# Reading an Acidic, Partly Greasy Protein Surface with an Antibody Fv

The target was a DUF7668 domain-containing protein from Oscillospiraceae. The site posed a mixed chemical problem. Exposed strands and loops offered nonpolar and aromatic surface, including Val66, Leu67, Tyr76, Val113 and Phe114, interspersed with the acidic residues Asp63, Asp80, Glu86, Asp89 and Glu93. A binder had to cover the greasy parts while satisfying polar groups and coping with negative charge.

All structures and binding effects described here were computed with a model; none was measured.

Target sequence: MHGYQIRTLIEKMYLIQRLIVEQNWDELKKTCKIACEVEEILYEINQYPGKITCCENINDFFDTLVLGDFDGFNIYATIDFWYDNEQSDLSMECYAEFYGRLLKSITLNKVHVF

The binder was an antibody Fv. The prefixes H: and L: mark its heavy and light chains, and residues without a prefix belong to the target. Numbering is sequential along each chain.

Starting binder: VH: QVQLVQSGGGVVQPGRSLKLSCLASGYNIEYSSMNWVKQRPGRGLEWIGRIVGSDGEIHYNQDFKDRFTISRDKSKNTLYLQMNSLRPEDTAVYYCARSNSRGFIDWGQGTLVTVSS VL: DIQMTQSPSTLSASVGDRVTITCKASENIRFHLSWYQQKPGKAPKLLIYGASNLHTGVPSRFSGSGSGTDFTLTISSLQPDDFATYYCGQISSRPLTFGQGTKVEVK

A model of the two together, with the target as the first chain:
């Protein structure tokens, strides 16, 4: 996977996570396809005792990234949620489709403890 | 830096009970999935179960659910495994392990349990 | 339950050899596969996560590949420190399961 594709993916996933943290569901629906129920996302993120926080440092965000196998077009990835500035066991999984440099689509599959 | 320090093992007779402890440091166990993993001598790894960070829900491998109970004490940052009605086949090293989407990222040193008459 | 099957069970190799270990899942686990190394008397340690991602501090001679059901761990040039038992493990669904292990031993 090329560096510019990884950068595009991370920036998009960071935006998606921020929108979930802010509970901006209208903008989330414009930003990605959603393959799970918003009520399920809300249930998962609200189970923690601390405050859900958006990681402002993209490098710390990147450190939680798990990239699946890239076939030249498609990739799965997961990234972790943060509470009280601490990385948690809660992740979001996305599925991304690329045509070259272009991120054609991204789907939020689930919010889950794997 | 996460460390998992285990205690509570030993030699016990069949039918007895034993409680294993796993003290976590460098991380709040309420934000982590905390697991128990069994390894019999000369055998592979077998997942017993976990307590999830998010809601404290406990998931068991069905092979262990009837005799083994997982719990935690958040004030002591400690994970426990209560093992009841012990059998010779429970003789193993027991690991606690922290997990997330990368798998089992941190492991305790292991605790030997020997069940022998 | 997802059964994980490793091949071979035992492998004799010399320093400098290319070592390949395979892991097969009984159903599609996408990329939710990790590789672990264990030495006698020690806890396992994580080598590879998400099928192909190298864990921090693991030497670059280790690599992972595959997706779906078929996965491979490769050691490009075996070193003395690499004689150990290797396990694959999946976190796609409960119960979490491991392969039976592959022992890499001195030829």
């Amino acid at each position: 996977m090329h560096g510019y594709q990884i950068r595009t993916l991370i920036e998009k996933m960071y935006l998606i996570q921020r929108l979930i943290v802010e509970q901006n569901w209208d903008e989330l629906k414009k930003t990605c396809k959603i393959a799970c129920e918003v009520e399920e996302i809300l249930y998962e993120i609200n189970q923690y005792p601390g405050k859900i926080t958006c990681c402002e440092n993209i490098n710390d965000f990147f450190d939680t990234l798990v990239l699946g196998d890239f076939d030249g077009f498609n990739i799965y990835a997961t990234i972790d949620f943060w509470y009280d500035n601490e990385q948690s066991d809660l992740s979001m999984e996305c599925y991304a489709e690329f045509y070259g440099r272009l991120l054609k689509s991204i789907t939020l599959n689930k919010v889950h403890v794997f | 830096q996460v460390q998992l320090v285990q205690s509570g093992g030993g030699v016990v007779q069949p039918g007895r009970s034993l409680k294993l402890s796993c003290l976590a440091s460098g991380y709040n166990i309420e934000y982590s999935s905390m697991n128990w993993v069994k390894q019999r001598p000369g055998r592979g790894l077998e997942w017993i179960g976990r307590i999830v960070g998010s809601d404290g829900e406990i998931h068991y491998n069905q092979d262990f659910k009837d005799r083994f109970t997982i719990s935690r004490d958040k004030s002591k940052n400690t994970l426990y495994l209560q093992m009841n009605s012990l059998r010779p086949e429970d003789t193993a090293v027991y690991y606690c392990a922290r997990s997330n989407s990368r798998g089992f990222i941190d492991w305790g040193q292991g605790t030997l349990v020997t069940v022998s008459s | 339950d997802i059964q994980m099957t490793q091949s071979p069970s035992t492998l004799s190799a010399s320093v400098g050899d290319r070592v390949t270990i395979t892991c097969k899942a009984s159903e599609n686990i996408r990329f939710h596969l990790s590789w672990y190394q264990q030495k006698p008397g020690k806890a396992p340690k994580l080598l590879i996560y998400g099928a192909s991602n190298l864990h921090t501090g693991v030497p670059s001679r280790f690599s992972g590949s595959g997706s779906g059901t078929d996965f491979t761990l490769t050691i490009s040039s075996l070193q003395p420190d690499d004689f150990a038992t290797y396990y694959c493990g999946q976190i796609s669904s409960r119960p979490l399961t491991f392969g039976q292990g592959t022992k890499v031993e001195v030829k």

In the starting model, H:Ser33 and H:Gly53 met Asp89, H:Val52 lay against Val113, and H:Arg50 hydrogen-bonded to the backbone of Phe114. On the light chain, L:Phe31 covered a patch from Val66 to Thr78, while L:Arg30 formed a salt bridge with Glu93. This was the first parent sequence.

## H:S101L

This candidate replaced a small polar serine in CDR-H3 with leucine, and predicted binding was greatly reduced. In the parent sequence, H:Ser101 hydrogen-bonded to Asp80. The model gave no dependable placement for the leucine, so its new contacts cannot be described. Loss of hydrogen-bonding ability beside an acidic residue may have contributed. The parent sequence was kept.

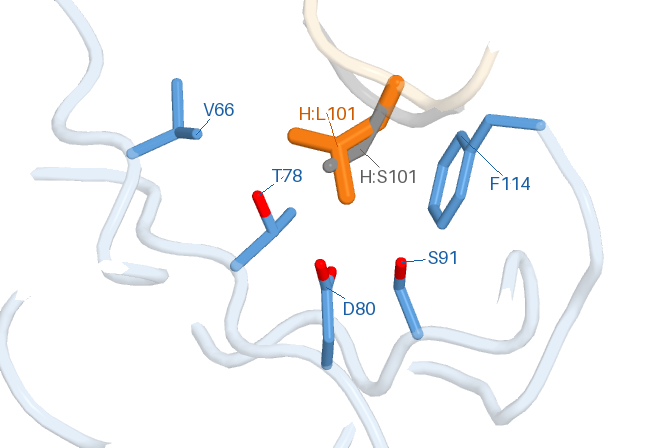
H:S101L, with the old side chain in gray, the new one in orange, and target residues including Asp80, Val66 and Phe114 in blue. Here and below, any dashes link polar atoms that lie close in one sampled model; the text follows the consensus of the predictions, so the two can differ.

## H:S101L with L:H32Y

The same leucine was paired with a histidine-to-tyrosine change in CDR-L1, and the candidate was predicted to bind worse than the parent sequence. H:Leu101 now lay against Val66, Thr78 and Phe114, but the bond to Asp80 was gone. L:Tyr32 kept the hydrogen bond to Glu93 and the contact with Phe114 that L:His32 had made, and added Thr78. The loss was smaller than with H:S101L alone, so the tyrosine may have partly compensated in that setting. Neither change was carried forward.

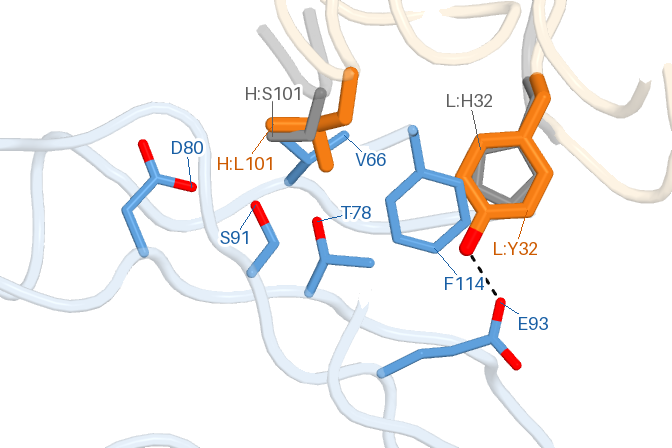
H:S101L and L:H32Y, shown with target residues including Thr78, Asp80, Glu93 and Phe114.

## H:D55I with H:S99E

Here an aspartate in CDR-H2 became isoleucine and a serine in CDR-H3 became glutamate; predicted binding was reduced. H:Asp55 had touched Gln47, and H:Ile55 touched both Gln47 and Tyr48. H:Ser99 had only marginal contact with Asp89, and H:Glu99 had equally little with Phe114. Elsewhere, H:Tyr31 lost its hydrogen bond to Asp84. The contacts do not show which change was responsible, and the parent sequence stayed in place.

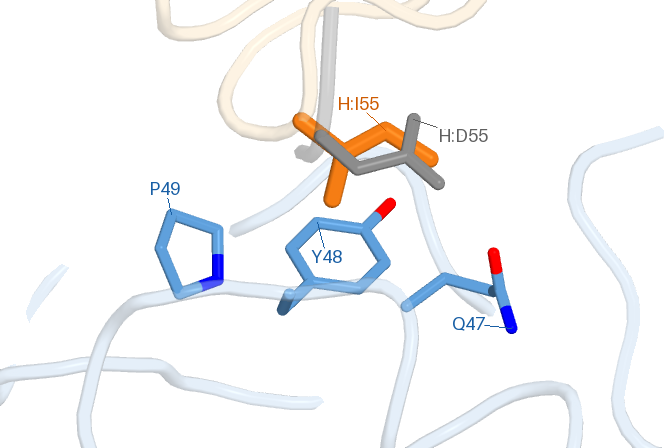
H:D55I near Gln47, Tyr48 and Pro49, with the old binder laid onto the new pose.

## H:S33Y

Tyrosine replaced a serine in CDR-H1, and this was predicted to destabilize the complex strongly. H:Ser33 had hydrogen-bonded to Asp89 through both its backbone and its side chain. H:Tyr33 made neither bond and lay against Val113 instead. The backbone bond from H:Gly53 to Asp89 also disappeared, as did the contact between H:Val52 and Val113. The bulk of tyrosine probably suited this spot poorly. The parent sequence was retained.

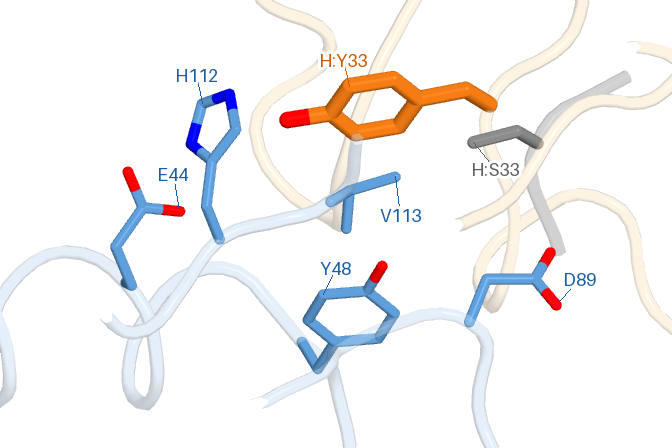
H:S33Y, shown with target residues including Asp89, Val113 and Tyr48.

## H:S54L with L:N53V

This candidate put leucine in CDR-H2 and valine in CDR-L2, each in place of a polar residue, and was predicted to bind worse. H:Leu54 touched Tyr48, just as H:Ser54 had. The clearer difference was on the light chain: the side chain of L:Asn53 had hydrogen-bonded to the backbone of Leu67, whereas L:Val53 barely made contact there. Valine's side chain cannot form such a bond, which may explain part of the loss, although the two changes were not separated. Both were dropped.

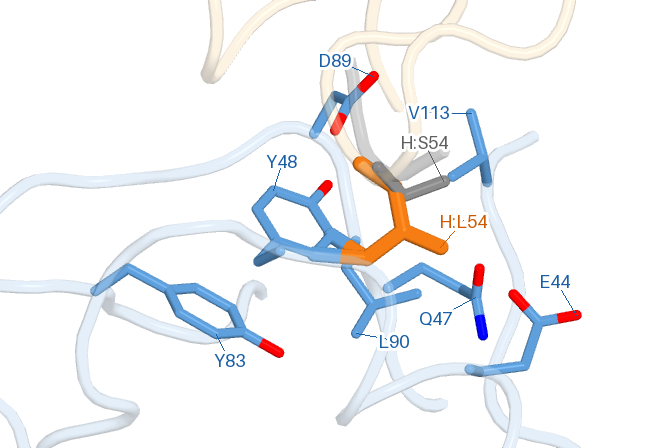
H:S54L, shown with target residues including Tyr48, Gln47 and Asp89.

## H:Y27N with H:S33R

Two CDR-H1 residues changed together, tyrosine to asparagine and serine to arginine, and predicted binding fell sharply. H:Tyr27 had hydrogen-bonded to the backbone of Gln87; H:Asn27 held no steady contact. H:Arg33 touched Asp89 and Val113 and hydrogen-bonded to the backbone of Phe114, but both of the serine's bonds to Asp89 were lost. The backbone pairing between H:Tyr31 and Asp89 went too. The new arginine contacts probably did not make up for these losses. The parent sequence was unchanged.

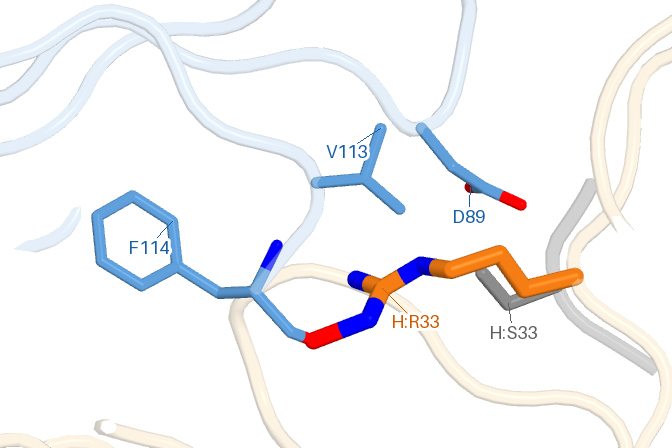
H:S33R, shown with Asp89, Val113 and Phe114.

## H:V52Y

Tyrosine replaced valine in CDR-H2, leaving predicted binding essentially unchanged. Both side chains lay against Val113. Around them contacts were exchanged: H:Ser54 gained hydrogen bonds to the backbone of Gln47, while H:Gly53 lost its backbone bond to Asp89 and H:Tyr31 its bond to Asp84. These gains and losses may have offset each other. With no advantage predicted, valine stayed.

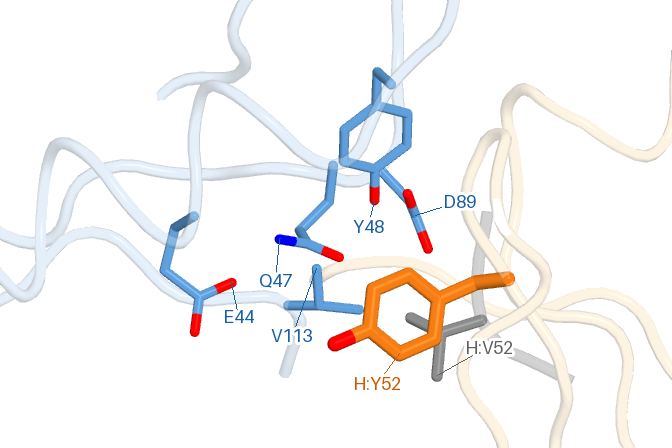
H:V52Y, shown with target residues including Val113, Asp89 and Gln47.

## H:D55K

An acidic side chain in CDR-H2 gave way to a basic one, and predicted binding was improved. H:Lys55 touched Gln47 much as H:Asp55 had, so direct contact explains little. L:Ser52 also gained a hydrogen bond to Asp69. Because the target surface is rich in acidic residues, exchanging negative for positive charge may have helped at longer range, though no salt bridge formed. H:D55K was carried forward into a new parent sequence.

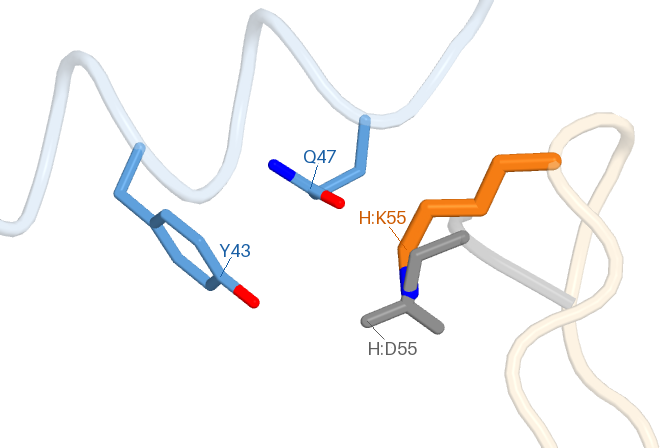
H:D55K, shown with Tyr43 and Gln47.

## H:Y31L with H:R102K

On top of H:Lys55, this candidate changed tyrosine to leucine in CDR-H1 and arginine to lysine in CDR-H3, and it was predicted to bind better. H:Tyr31 had touched Glu86 and paired backbone to backbone with Asp89. H:Leu31 kept both interactions and added Tyr48, Pro49, Tyr83 and Ser88. H:Arg102 had only grazed Val66; H:Lys102 settled against it and hydrogen-bonded to the backbone of Asp63. Some light-chain contacts were lost, including the bond from L:Ser52 to Asp69. The broader nonpolar contact of leucine may have helped, but the two changes were not tested apart. Both entered the parent sequence.

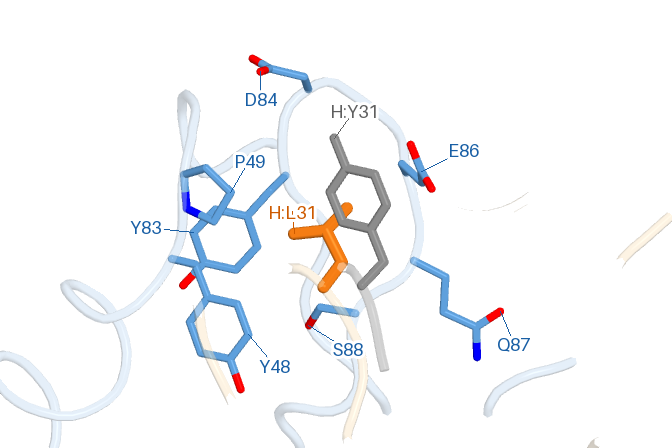
H:Y31L, shown with target residues including Pro49, Tyr83, Glu86 and Ser88.

## H:V52E with L:F31Y

Glutamate replaced valine in CDR-H2, and tyrosine replaced phenylalanine in CDR-L1; the pair was predicted to stabilize the complex further. H:Val52 had made slight contact with Asp89 and Val113, while H:Glu52 lay against Val113. L:Tyr31 kept the aromatic contacts of L:Phe31 with Val66, Gly68, Tyr76 and Thr78, then added contact and a hydrogen bond with Glu93. L:His32 lost its own bond to Glu93, and H:Ser101 exchanged its bond to Asp80 for contact with Phe114. Tyrosine's ability to combine an aromatic ring with a polar group is a plausible benefit, but the contribution of each change remains unknown. Both were carried forward.

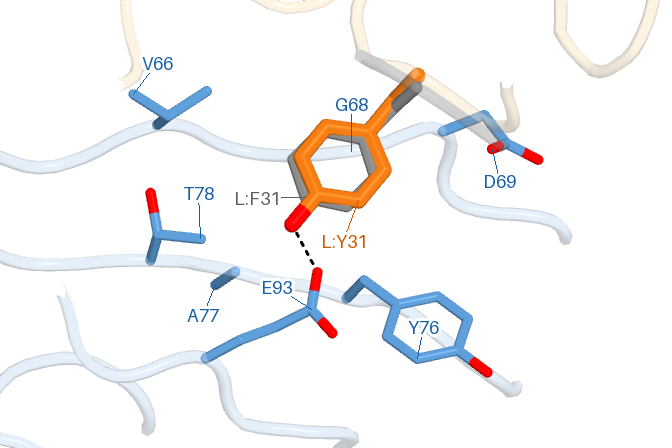
L:F31Y, shown with target residues including Val66, Tyr76, Thr78 and Glu93.

## H:G53V with L:Y31L

This candidate placed valine in CDR-H2 and leucine in CDR-L1, and its predicted binding was about the same as the parent's. H:Val53 preserved the backbone bond to Asp89. L:Leu31 still covered Val66, Gly68, Tyr76 and Thr78, and reached Ala77, but gave up both interactions with Glu93. H:Lys55 meanwhile gained a salt bridge with Glu44. Nonpolar coverage by leucine may have largely compensated for the lost polar contact. Neither change was adopted.

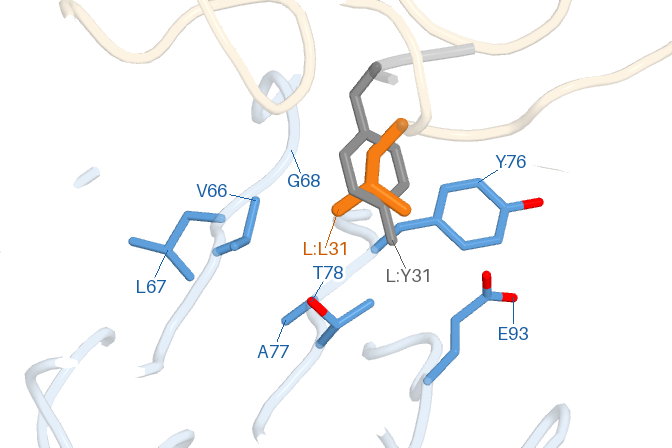
L:Y31L, shown with target residues including Val66, Tyr76, Ala77 and Glu93.

## H:Y27F with L:Y31K

Phenylalanine entered CDR-H1 and lysine entered CDR-L1, with a large predicted loss of binding. H:Phe27 met Glu86 as lightly as H:Tyr27 had. The light chain changed far more: L:Tyr31's contacts with Val66, Tyr76, Thr78 and Glu93 vanished, leaving L:Lys31 against Gly68 and Asp69. A charged, non-aromatic chain was probably a poor substitute on this largely nonpolar patch, though the changes came together. The parent sequence remained as before.

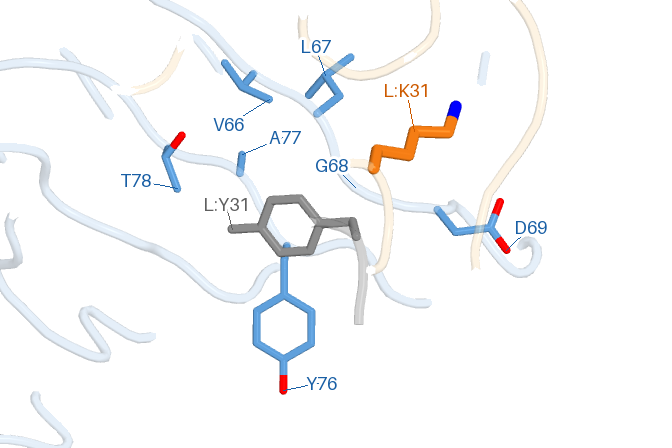
L:Y31K, shown with target residues including Gly68, Asp69, Val66 and Tyr76.

## H:S32R

Serine in CDR-H1 became arginine, and predicted binding did not change appreciably. H:Ser32 had barely met Asp89, whereas H:Arg32 formed a salt bridge with Glu86 and touched Gln87, with a hydrogen bond to that residue's backbone. Such a rich set of new contacts might have been expected to help; the contacts do not explain why it did not. Serine was kept.

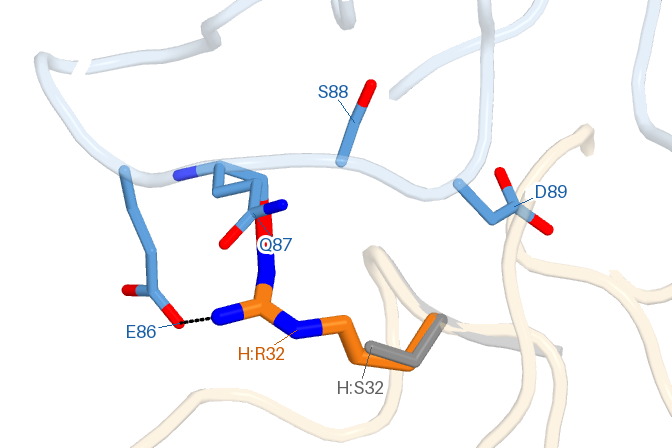
H:S32R, shown with Glu86, Gln87, Ser88 and Asp89.

## L:N53I with L:I91V

Isoleucine replaced asparagine in CDR-L2 and valine replaced isoleucine in CDR-L3; the candidate was predicted to bind far worse. L:Ile53 lay against Val66 and Leu67, but the asparagine's hydrogen bond to the backbone of Leu67 was gone. At position 91, contact with Phe114 was slight before and after. The missing polar interaction at L:53 may have mattered more than the added nonpolar contact. Neither change was kept.

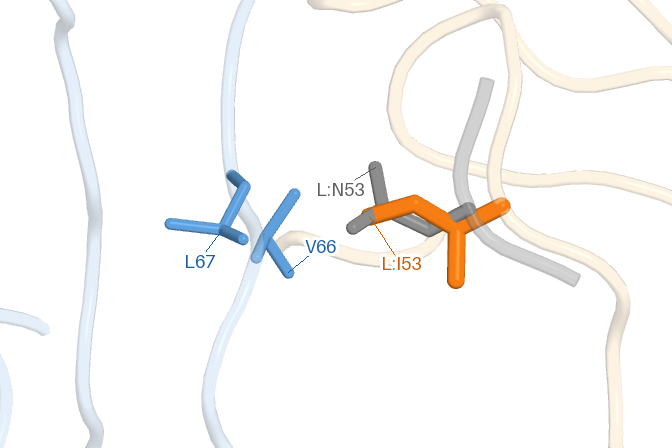
L:N53I, shown with Val66 and Leu67.

## L:Y49R with L:N53S

A framework tyrosine became arginine and the CDR-L2 asparagine became serine, and predicted binding was reduced. L:Tyr49 had rested against Val66; L:Arg49 instead hydrogen-bonded to the backbones of Asp63 and Leu65. L:Ser53 barely reached Leu67 and lost the asparagine's bond. Serine is polar but shorter, which may be why it did not replace that interaction. The parent sequence was kept.

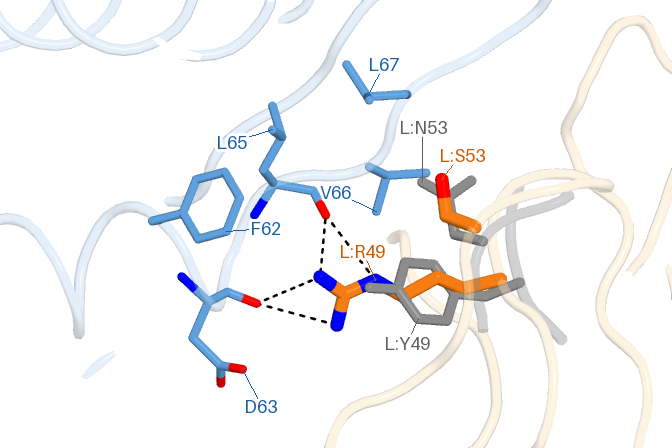
L:Y49R and L:N53S, shown with target residues including Asp63, Leu65, Val66 and Leu67.

## L:Y31A with L:N53K

Alanine replaced tyrosine in CDR-L1 while lysine replaced asparagine in CDR-L2, and the complex was predicted to be strongly destabilized. L:Ala31 retained only faint contact with Val66 and Leu67. L:Lys53 hydrogen-bonded to the backbones of Phe62 and Leu65 rather than Leu67. The small alanine probably left much of the tyrosine's surface uncovered, but the lysine may also have contributed. Both changes were discarded.

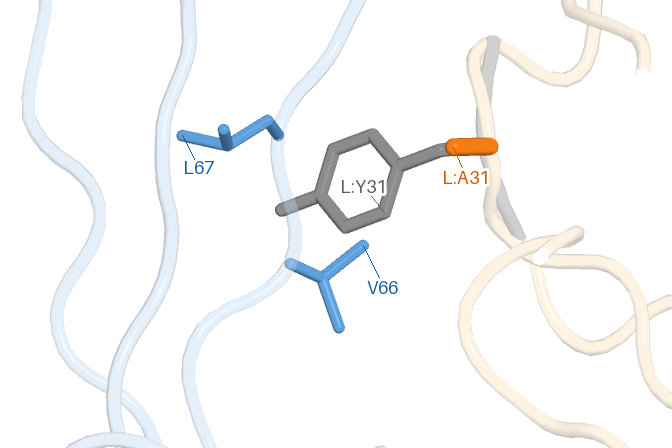
L:Y31A near Val66 and Leu67, with the old binder laid onto the new pose.

## H:S33R with H:S99R

Two serines, in CDR-H1 and CDR-H3, became arginines, and the candidate was predicted to bind worse. H:Arg33 kept the backbone bond to Asp89 but lost the serine's side-chain bond, touching Val113 instead. H:Arg99 hydrogen-bonded to the backbone of Phe114, while H:Arg50 lost its bond to that same backbone. One interaction thus seems to have replaced another rather than adding to it. The parent sequence stood.

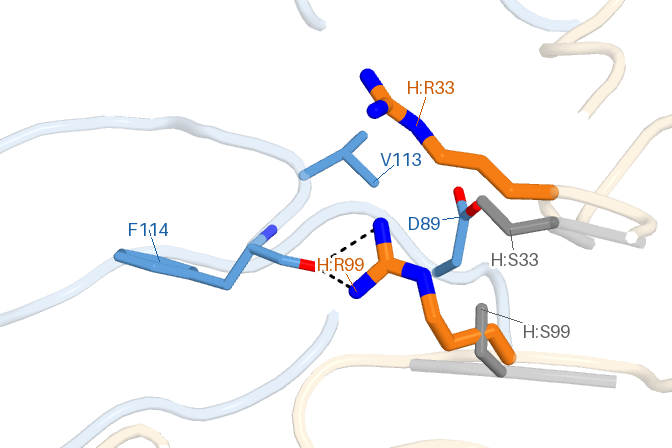
H:S33R and H:S99R, shown with Asp89, Val113 and Phe114.

## H:K55D with L:R30I

This candidate returned CDR-H2 position 55 to aspartate and changed a CDR-L1 arginine to isoleucine; predicted binding was reduced. H:Asp55 paired with Gln47 backbone to backbone, in place of the lysine's side-chain contact. L:Ile30 still touched Tyr76 but could not maintain the arginine's salt bridge with Glu93. It also removed a positive charge near Lys110. Losing two positive charges on an acidic surface may have been costly, though their effects were not separated. Neither change was carried forward.

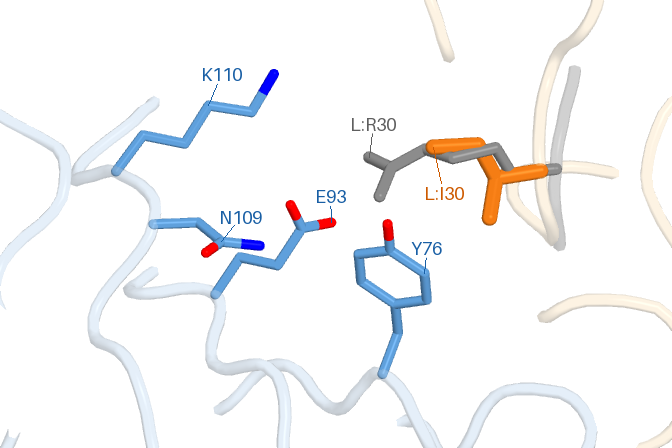
L:R30I, shown with Tyr76, Glu93, Asn109 and Lys110.

## The best predicted sequence

The best design was the candidate that introduced H:V52E and L:F31Y, which also carried H:D55K, H:Y31L and H:R102K. It was predicted to bind far better than the starting binder, and its interface was modelled with confidence.

Final binder: VH: QVQLVQSGGGVVQPGRSLKLSCLASGYNIELSSMNWVKQRPGRGLEWIGRIEGSKGEIHYNQDFKDRFTISRDKSKNTLYLQMNSLRPEDTAVYYCARSNSKGFIDWGQGTLVTVSS VL: DIQMTQSPSTLSASVGDRVTITCKASENIRYHLSWYQQKPGKAPKLLIYGASNLHTGVPSRFSGSGSGTDFTLTISSLQPDDFATYYCGQISSRPLTFGQGTKVEVK

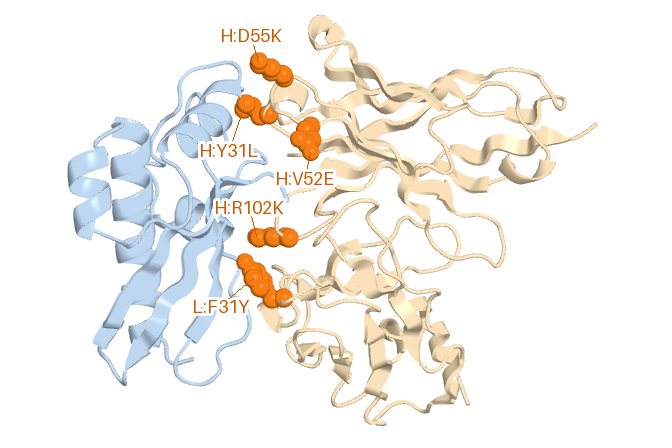
The whole final complex, with the target in pale blue, the binder in pale orange, and side chains that differ from the start as orange spheres.

## What this target wants from a binder

The predictions favored a small, polar serine at H:33, where it could meet Asp89. Tyrosine alone was strongly unfavorable, and arginine did worse in both of its combinations. Serine was also favored over leucine at H:101, even though its partner shifted from Asp80 to Phe114 in the final model.

At H:55, the predictions favored lysine over aspartate, consistent with the acidic surroundings. Leucine at H:31 and lysine at H:102 were favored as a pair, as were glutamate at H:52 and tyrosine at L:31, so their individual value stayed open.

L:31 needed a side chain that covers the patch around Val66 and Tyr76. Tyrosine served well and leucine appeared tolerable, while the combinations with lysine or alanine fared badly. At L:53, asparagine was favored for its bond to the backbone of Leu67: valine, isoleucine, serine and lysine all lost it and all did worse, though always alongside another change. Arginine at L:30 is worth keeping for Glu93, with similar doubt.

The predictions advise against bulk at H:33, against losing the polar contact at L:53, and against uncovering the patch beneath L:31. They also caution against counting contacts: H:S32R gained a salt bridge without any predicted benefit.